Mutating a minibinder against an Intestinibaculum porci acetyltransferase

The binder covered a mostly helical surface of an acetyltransferase from Intestinibaculum porci, where small and hydrophobic side chains lay among charged ones, bordered by loops and a bit of strand. All structures and binding outcomes here were computational predictions, and none came from an assay.

Target sequence: MSVRRVFQDPAGFAGVGDVRIETMVRHYDITLDQEFDDQDGLETRYILLLDDTLPVATCRLHLENEAKIERVSVLPAYQHQGLGSKLLQEAEAWLKELGYYHIVITSRDEAVGFYEKNGYKRMDKAPLDAGLFVCIYVEKELGE

Starting binder, 76 residues: QKYTIEDLKEFLEIFKKLYKKYGDDGKKEYLNYIFKNSKPHIEVFLKQYGIDVNIDDYDSEELLKYLEKLVEELEQ

Folding the sequences together gives this model.
């Protein structure tokens, strides 16, 4: 499994988009407009995991006052093999290198356990109504 | 870091692969979403070569043909 840090990288983003299409749009029946929003811009960063040349997993990174990890997507055939945790590890390493030590994630309720297993804790904050689903805020402080 | 002709060639190879994949499935509209972010990046790259072009409105076939021609010209 190889790791690609995608930033201002059209070839990398093509792989990101392919994973998100195959997972969220084709497998989970999310619409294209729901999956690809205005947060996919020129300054957006992604982690891409590849099995040889095949894109298999990705997540989206945002850098503002706080760092966010979003759109954790793993191809169905590659799920339950620790790739979601690998994505978080690689994202956290990159965010730390960029000077971000506090990470917030808006998690679907069914995924909170996965983030807790990876060192995230629930915030004392009301759930977010994101339209399609309700999200739980989770957070992590990275060690120096 | 400065985007290079080799970076564009890598993109073109992936674009061809995905163009065939989604075209064979009758899902060419997916390409517009996968490559939406690529177009502004390619425009920035082209400006470095003195080429001021707007490709935002290109469909997937137009973009593919343009990029194939462009790579051919820049390698000369």
């Amino acid at each position: 499994m190889s790791v690609r840090r995608v930033f201002q990288d059209p070839a990398g983003f093509a792989g990101v988009g392919d994973v998100r299409i195959e997972t969220m749009v084709r497998h989970y029946d999310i619409t294209l407009d729901q999956e690809f929003d205005d947060q996919d811009g020129l300054e957006t960063r992604y982690i891409l995991l590849l099995d040889d040349t095949l894109p298999v997993a990705t997540c989206r990174l945002h850098l503002e006052n706080e760092a966010k990890i979003e759109r954790v997507s793993v191809l169905p055939a590659y799920q339950h093999q620790g790739l979601g945790s690998k994505l978080l590890q690689e994202a956290e390493a990159w965010l730390k290198e960029l000077g971000y030590y506090h990470i917030v994630i808006t998690s679907r309720d069914e995924a909170v356990g996965f983030y807790e297993k990876n060192g995230y804790k629930r915030m004392d904050k009301a759930p977010l109504d994101a339209g399609l689903f309700v999200c739980i805020y989770v957070e992590k402080e990275l060690g120096e | 870091q400065k985007y290079t002709i080799e970076d564009l060639k890598e993109f073109l190879e992936i674009f061809k692969k995905l163009y065939k994949k989604y075209g064979d499935d009758g899902k060419k509209e997916y390409l517009n979403y996968i490559f939406k972010n690529s177009k502004p990046h390619i425009e920035v790259f082209l400006k470095q070569y003195g080429i001021d072009v707007n490709i935002d409105d290109y469909d997937s076939e137009e973009l593919l043909k343009y990029l194939e021609k462009l790579v051919e010209e820049l390698e000369q």

The binder met this surface with its first two helices and its N-terminal loop. Each variant mutated the incumbent, meaning the best binder so far, and was compared with it.

1. Y3M/I14S/L18E/P40E reduced predicted binding sharply. In helix 1, Leu18 had rested against the target's Ala14 and Asp18. Glutamate there formed a salt bridge with target Arg26 but sat close to Asp18, probably an unfavorable pairing of acids. The binder's Glu40 lost the proline's contact with target Leu42, and the pose shifted.

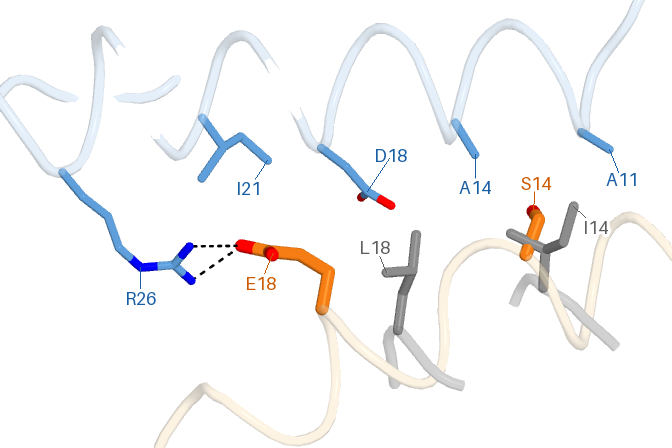
L18E and I14S near target Ala11, Ala14, Asp18 and Arg26, with old side chains gray, new ones orange and target residues blue. Only one of the repeated predictions is pictured each time, with dashes for its possible hydrogen bonds; only those that persist from model to model count as bonds in the text.

2. With L18M/Y33L/F35L, computed binding went down. Methionine kept the old contacts at position 18. In helix 2, Tyr33 had lain against the target's Leu32, Asp33 and Phe36 and hydrogen-bonded to Asp33, whereas leucine, shorter and without a hydroxyl, reached only Phe36. The binder's Leu35 also lost hold of target Ala14.

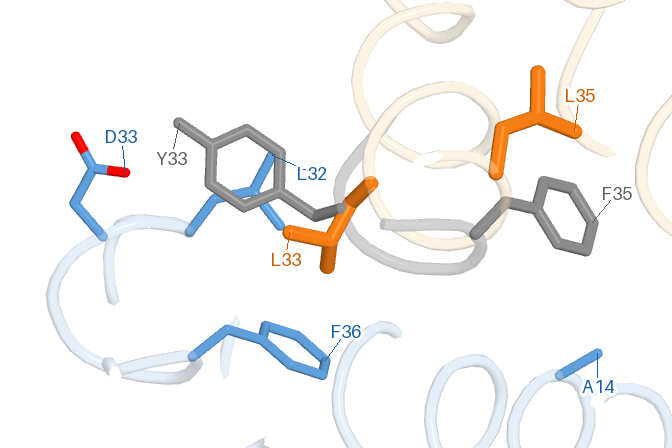
Y33L and F35L beside target Ala14, Leu32, Asp33 and Phe36.

3. E10D/Y22F/E29D/Y33Q was predicted to weaken binding greatly. No reliable pose emerged, so the new contacts were unknown. The mutations shortened the acid that had paired with target Arg4 and removed the tyrosine hydroxyls that had bonded to target Asp18 and Asp33. Any of these could have mattered.

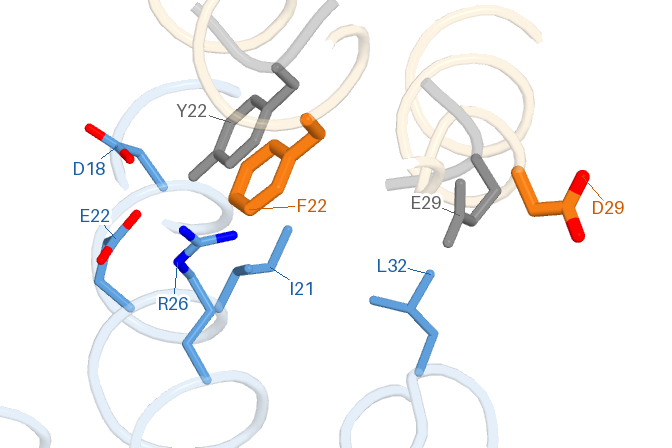
Y22F and E29D with target Asp18, Ile21, Glu22, Arg26 and Leu32.

4. For F11L/K21E/D25G/I34E, predicted binding was much weaker. The binder's Lys21 had formed salt bridges with the target's Asp18 and Glu22, and glutamate now faced both with a like charge. Replacing the hydrophobic Ile34 put another acid near Asp18, while glycine at 25 gave up the bridge to target Arg26. Repulsion was a likely contributor.

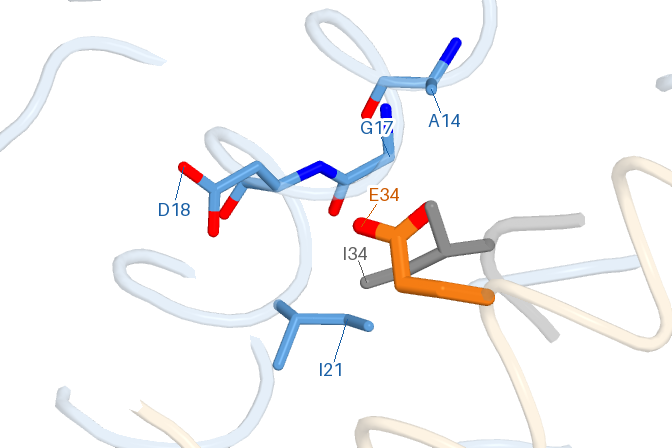
I34E among target Ala14, Gly17, Asp18 and Ile21.

5. L18Y/E29K/I34T sent computed binding far down. The larger Tyr18 reached out to the target's Gly15, Pro55 and Thr53 backbone. Threonine at 34, however, kept only target Ala14, losing the isoleucine's contacts with Gly17 and Ile21. New contacts at the edge apparently could not replace central packing.

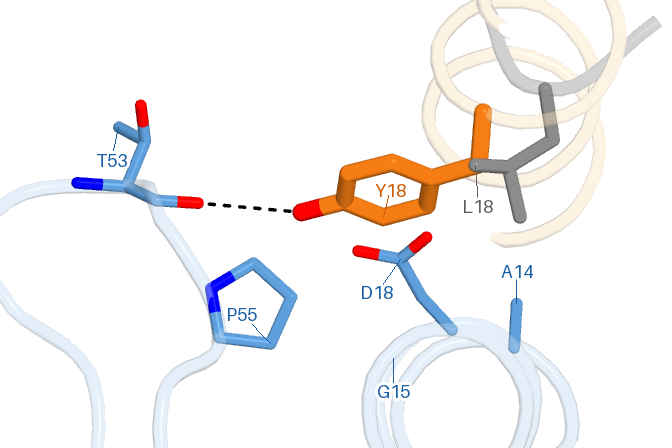
L18Y with target Ala14, Gly15, Asp18, Thr53 and Pro55.

6. I14V/K27N/Y30D improved predicted binding and became the incumbent. In helix 2, Tyr30 had spread across the target's Ile21, Val25, Arg26 and Leu32. Aspartate kept Leu32 and formed a salt bridge with Arg26, which the binder's Asp25 relinquished. Asn27 also met that arginine, while Val14 only grazed the target. Charge pairing may have suited position 30 better than bulk, though the mutations were not separated.

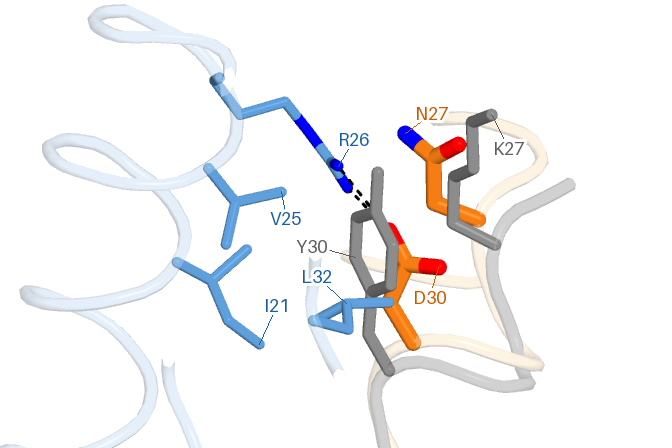
Y30D and K27N facing target Ile21, Val25, Arg26 and Leu32.

7. Q1M/Y3F/N27K/H41F was predicted to strengthen binding, and these mutations were carried forward too. Phe41 kept the histidine's contacts with the target's Gln8, Pro10 and Leu42, and in the binder's loop, position 3 moved from Gln8 to Pro10. Less polar rings plausibly suited this proline and leucine patch. The restored Lys27 brought a positive charge near target Arg26, a cost that the variant evidently tolerated.

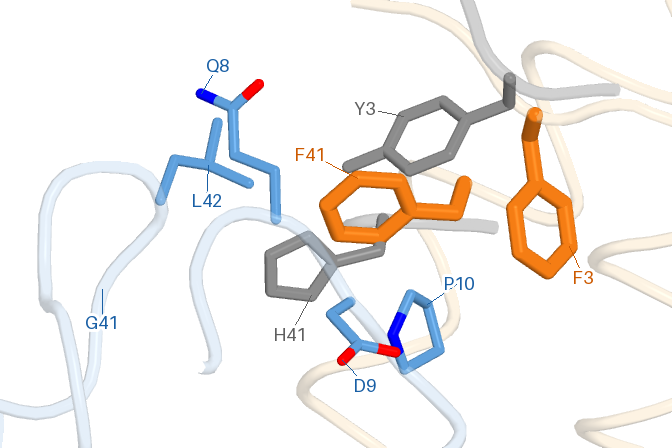
H41F and Y3F around target Gln8, Pro10 and Leu42.

8. K2N/F15M/Y33K/F41Y was predicted to destabilize the complex severely. Lys33 traded the tyrosine's hydrogen bond for a salt bridge with target Asp33, and Tyr41 kept the phenylalanine's partners. But Met15 only brushed target Ala14, and the binder's Ile34 lost target Phe13 and Phe36. Looser hydrophobic packing may have outweighed the new charge pair.

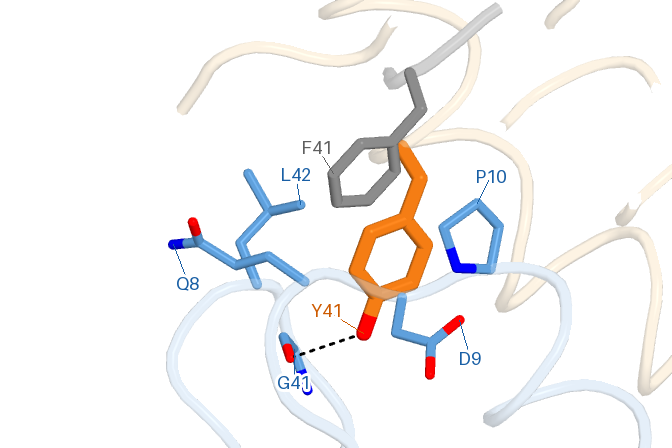
F41Y next to target Gln8, Pro10 and Leu42.

9. Predicted binding was reduced by D30Y/N32D/Y33F/N37E. Tyrosine at 30 regained target Ile21 and Val25 at the expense of its position's salt bridge to Arg26. Without a hydroxyl, Phe33 left target Leu32 and Asp33 and lay against Phe13, Phe36 and Asp40. Glu37 lost the asparagine's hydrogen bond to the target's Asp40 backbone. The lost polar contacts could explain the decline.

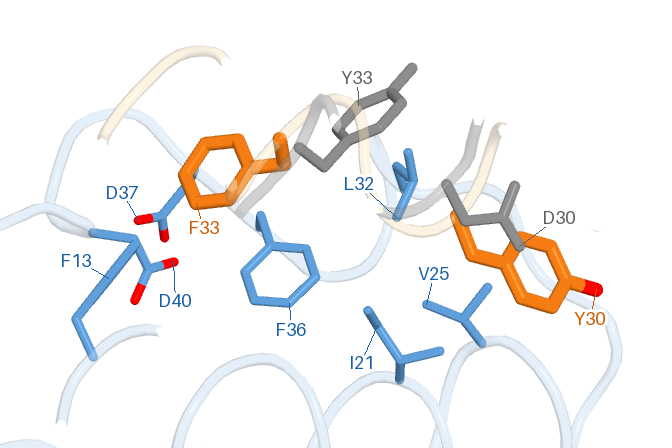
Y33F and D30Y with target Phe13, Ile21, Val25, Leu32, Phe36 and Asp40.

10. K27E/D30Y/N37L gave weaker predicted binding. Glu27 turned a like-charge approach to target Arg26 into a salt bridge, but Tyr30 gave up the aspartate's bridge to it. Leu37 touched target Phe13 and Phe36 and lost the backbone hydrogen bond. Moving the acid along helix 2 was not enough in this combination.

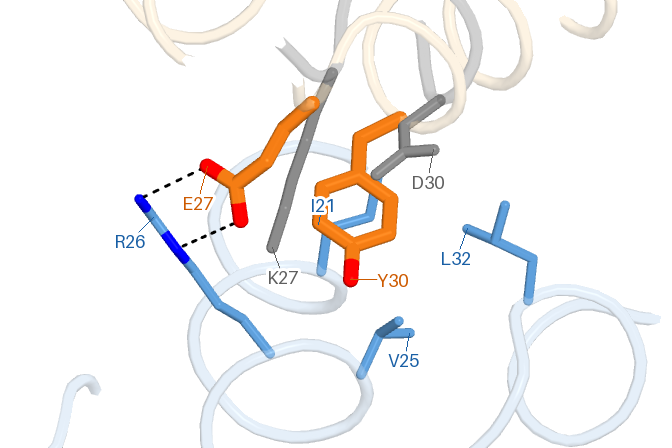
D30Y and K27E near target Ile21, Val25, Arg26 and Leu32.

11. Computed binding fell with M1V/D30F/Y33M. Phe30 settled against the target's Gly17, Ile21, Leu32 and Phe36, abandoning Arg26. Met33 touched target Phe13 and Phe36 but no longer bonded to Asp33. Here too, added hydrophobic contact did not seem to repay lost polar pairing.

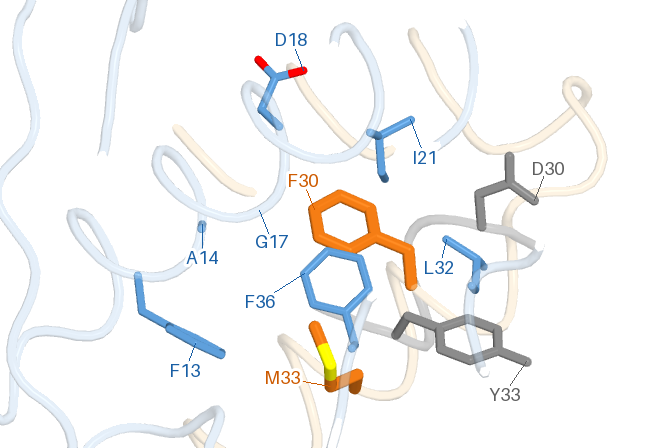
D30F and Y33M among target Phe13, Gly17, Ile21, Leu32 and Phe36.

12. K27N/D30Y/F41H weakened predicted binding greatly. Each residue had appeared in an earlier incumbent. Tyr30 again replaced a salt bridge with packing, although the binder's Asp25 took over the pairing with target Arg26. His41 kept the phenylalanine's partners, while binder Ile34 lost target Phe13 and Phe36. The result was consistent with Asp30 and Phe41 having contributed to the earlier gains.

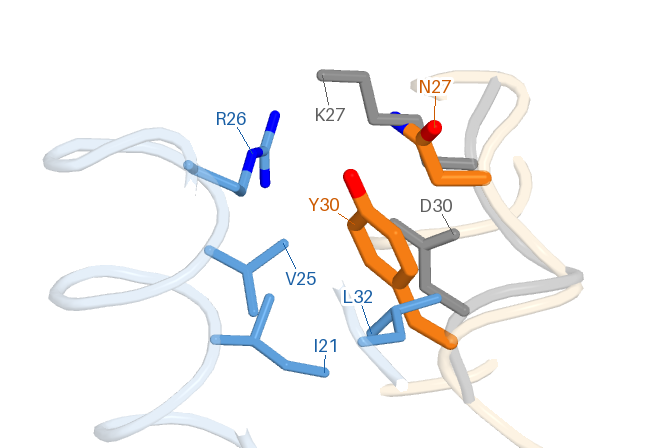
D30Y and K27N beside target Ile21, Val25, Arg26 and Leu32.

13. Under E10M/V14I/Y22M/D30E, computed binding dropped steeply. In helix 1, Met10 exchanged the salt bridge with target Arg4 for contacts with Leu50 and Pro55, and Met22 lost the tyrosine's hold on target Asp18 and Ile21. Glu30 still paired with target Arg26, yet the pose shifted, suggesting that the old helix 1 contacts had helped position the binder.

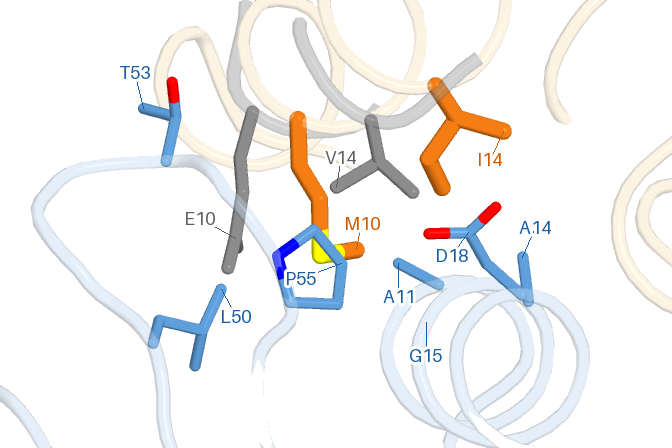
E10M and V14I near target Ala11, Ala14, Asp18, Leu50 and Pro55, with the old binder laid onto the new pose.

14. F11L/D24S/N37L left predicted binding much weaker. Leu11 still met target Pro10, and position 24 had no stable contact before or after. Leu37 again forfeited the bond to the target's Asp40 backbone, and the binder's Phe15 and Leu18 slipped off target Ala14. These changes did not clearly explain so large a drop.

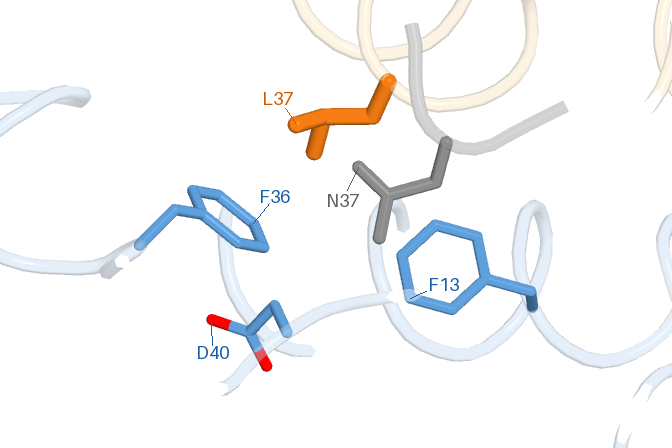
N37L with target Phe13, Phe36 and Asp40.

15. F11E/Y33L/I34V/F41N was predicted to destabilize the complex heavily. The modelled pose was too uncertain to read. Polar side chains had replaced the Phe11 and Phe41 rings that covered target Pro10, and positions 33 and 34 had both shrunk, so much of the hydrophobic face was probably compromised.

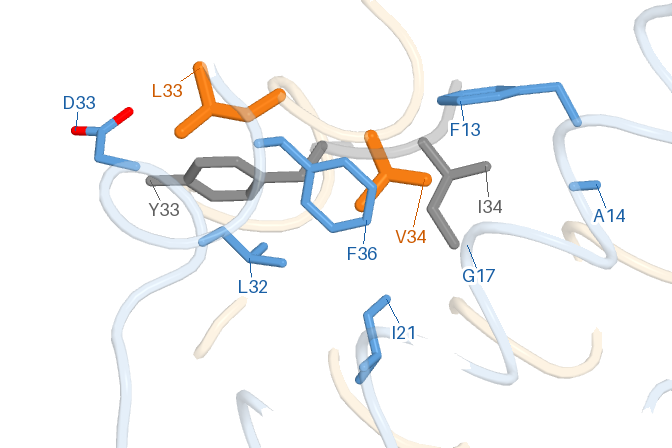
I34V and Y33L with target Phe13, Ala14, Ile21, Leu32, Asp33 and Phe36.

16. A large reduction in predicted binding followed F3W/K21Q/K27N/Y33Q. No dependable placement was found for the binder. Gln21 lacked the charge that had paired with target Asp18 and Glu22, and Gln33 lacked the ring that had covered target Leu32 and Phe36. Both were plausible causes.

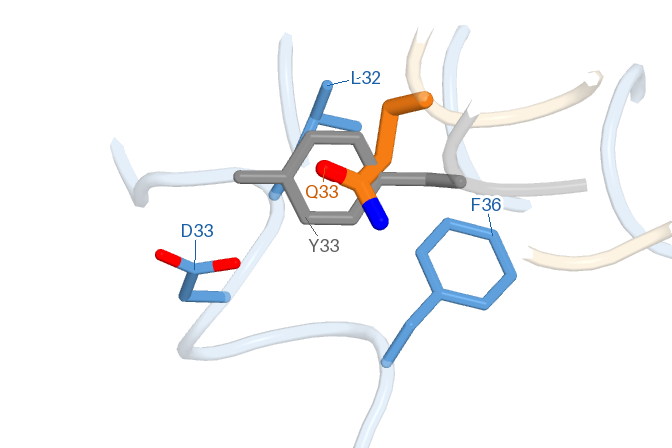
Y33Q alongside target Leu32, Asp33 and Phe36.

17. With F3W/Y33A/F41Y, computed binding went down sharply. Trp3 stayed on target Pro10, and Tyr41 added target Phe13 to its contacts. Ala33 remained near target Leu32 and Phe36 but lost Asp33, and binder Ile34 lost both target phenylalanines. Removing the Tyr33 ring was a reasonable suspect, though the bulkier rings elsewhere could also have interfered.

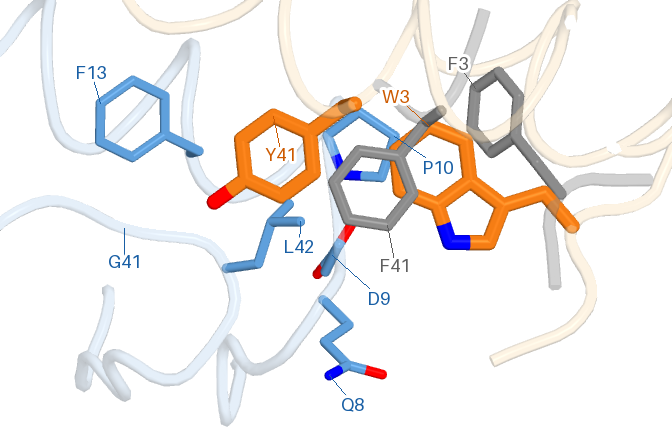
F41Y and F3W around target Gln8, Pro10, Phe13 and Leu42.

The best design was variant 7, which differed from the start by Q1M/Y3F/I14V/Y30D/H41F. Its predicted binding was stronger than the starting binder's, and its interface was modelled with confidence.

Final binder: MKFTIEDLKEFLEVFKKLYKKYGDDGKKEDLNYIFKNSKPFIEVFLKQYGIDVNIDDYDSEELLKYLEKLVEELEQ

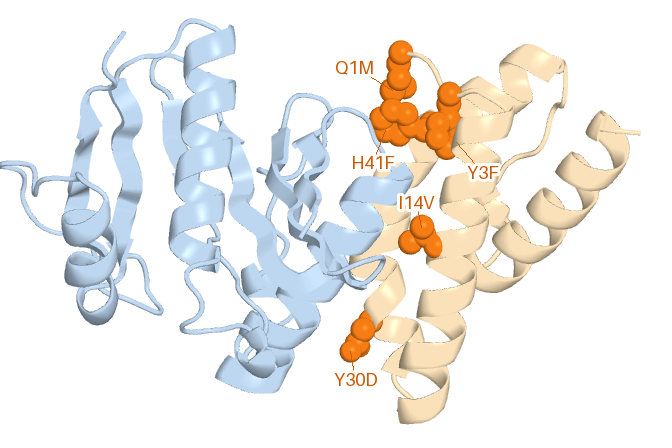
The final complex, with the target pale blue, the binder pale orange and side chains that differ from the start as orange spheres.

Because mutations always came in groups, the preferences at single positions remained inferences. The predictions favored a hydrophobic center, with binder Phe3, Phe11 and Phe41 around target Pro10, binder Phe15 and Leu18 over target Ala14, and binder Ile34 against the target's Phe13, Ala14, Gly17, Ile21 and Phe36. At position 33 they favored tyrosine, whose ring and hydroxyl engaged target Leu32, Phe36 and Asp33 together. Every variant that replaced it fared worse.

Around that center, they favored matched polar partners: binder Glu10 for target Arg4, Lys21 for target Asp18 and Glu22, Tyr22 for target Asp18, Asp30 for target Arg26, and Asn37 for the target's Asp40 backbone. They argued against acids near target Asp18, smaller or polar residues at binder position 34, and trading those polar partners for extra hydrophobic contact, particularly an aromatic ring at position 30.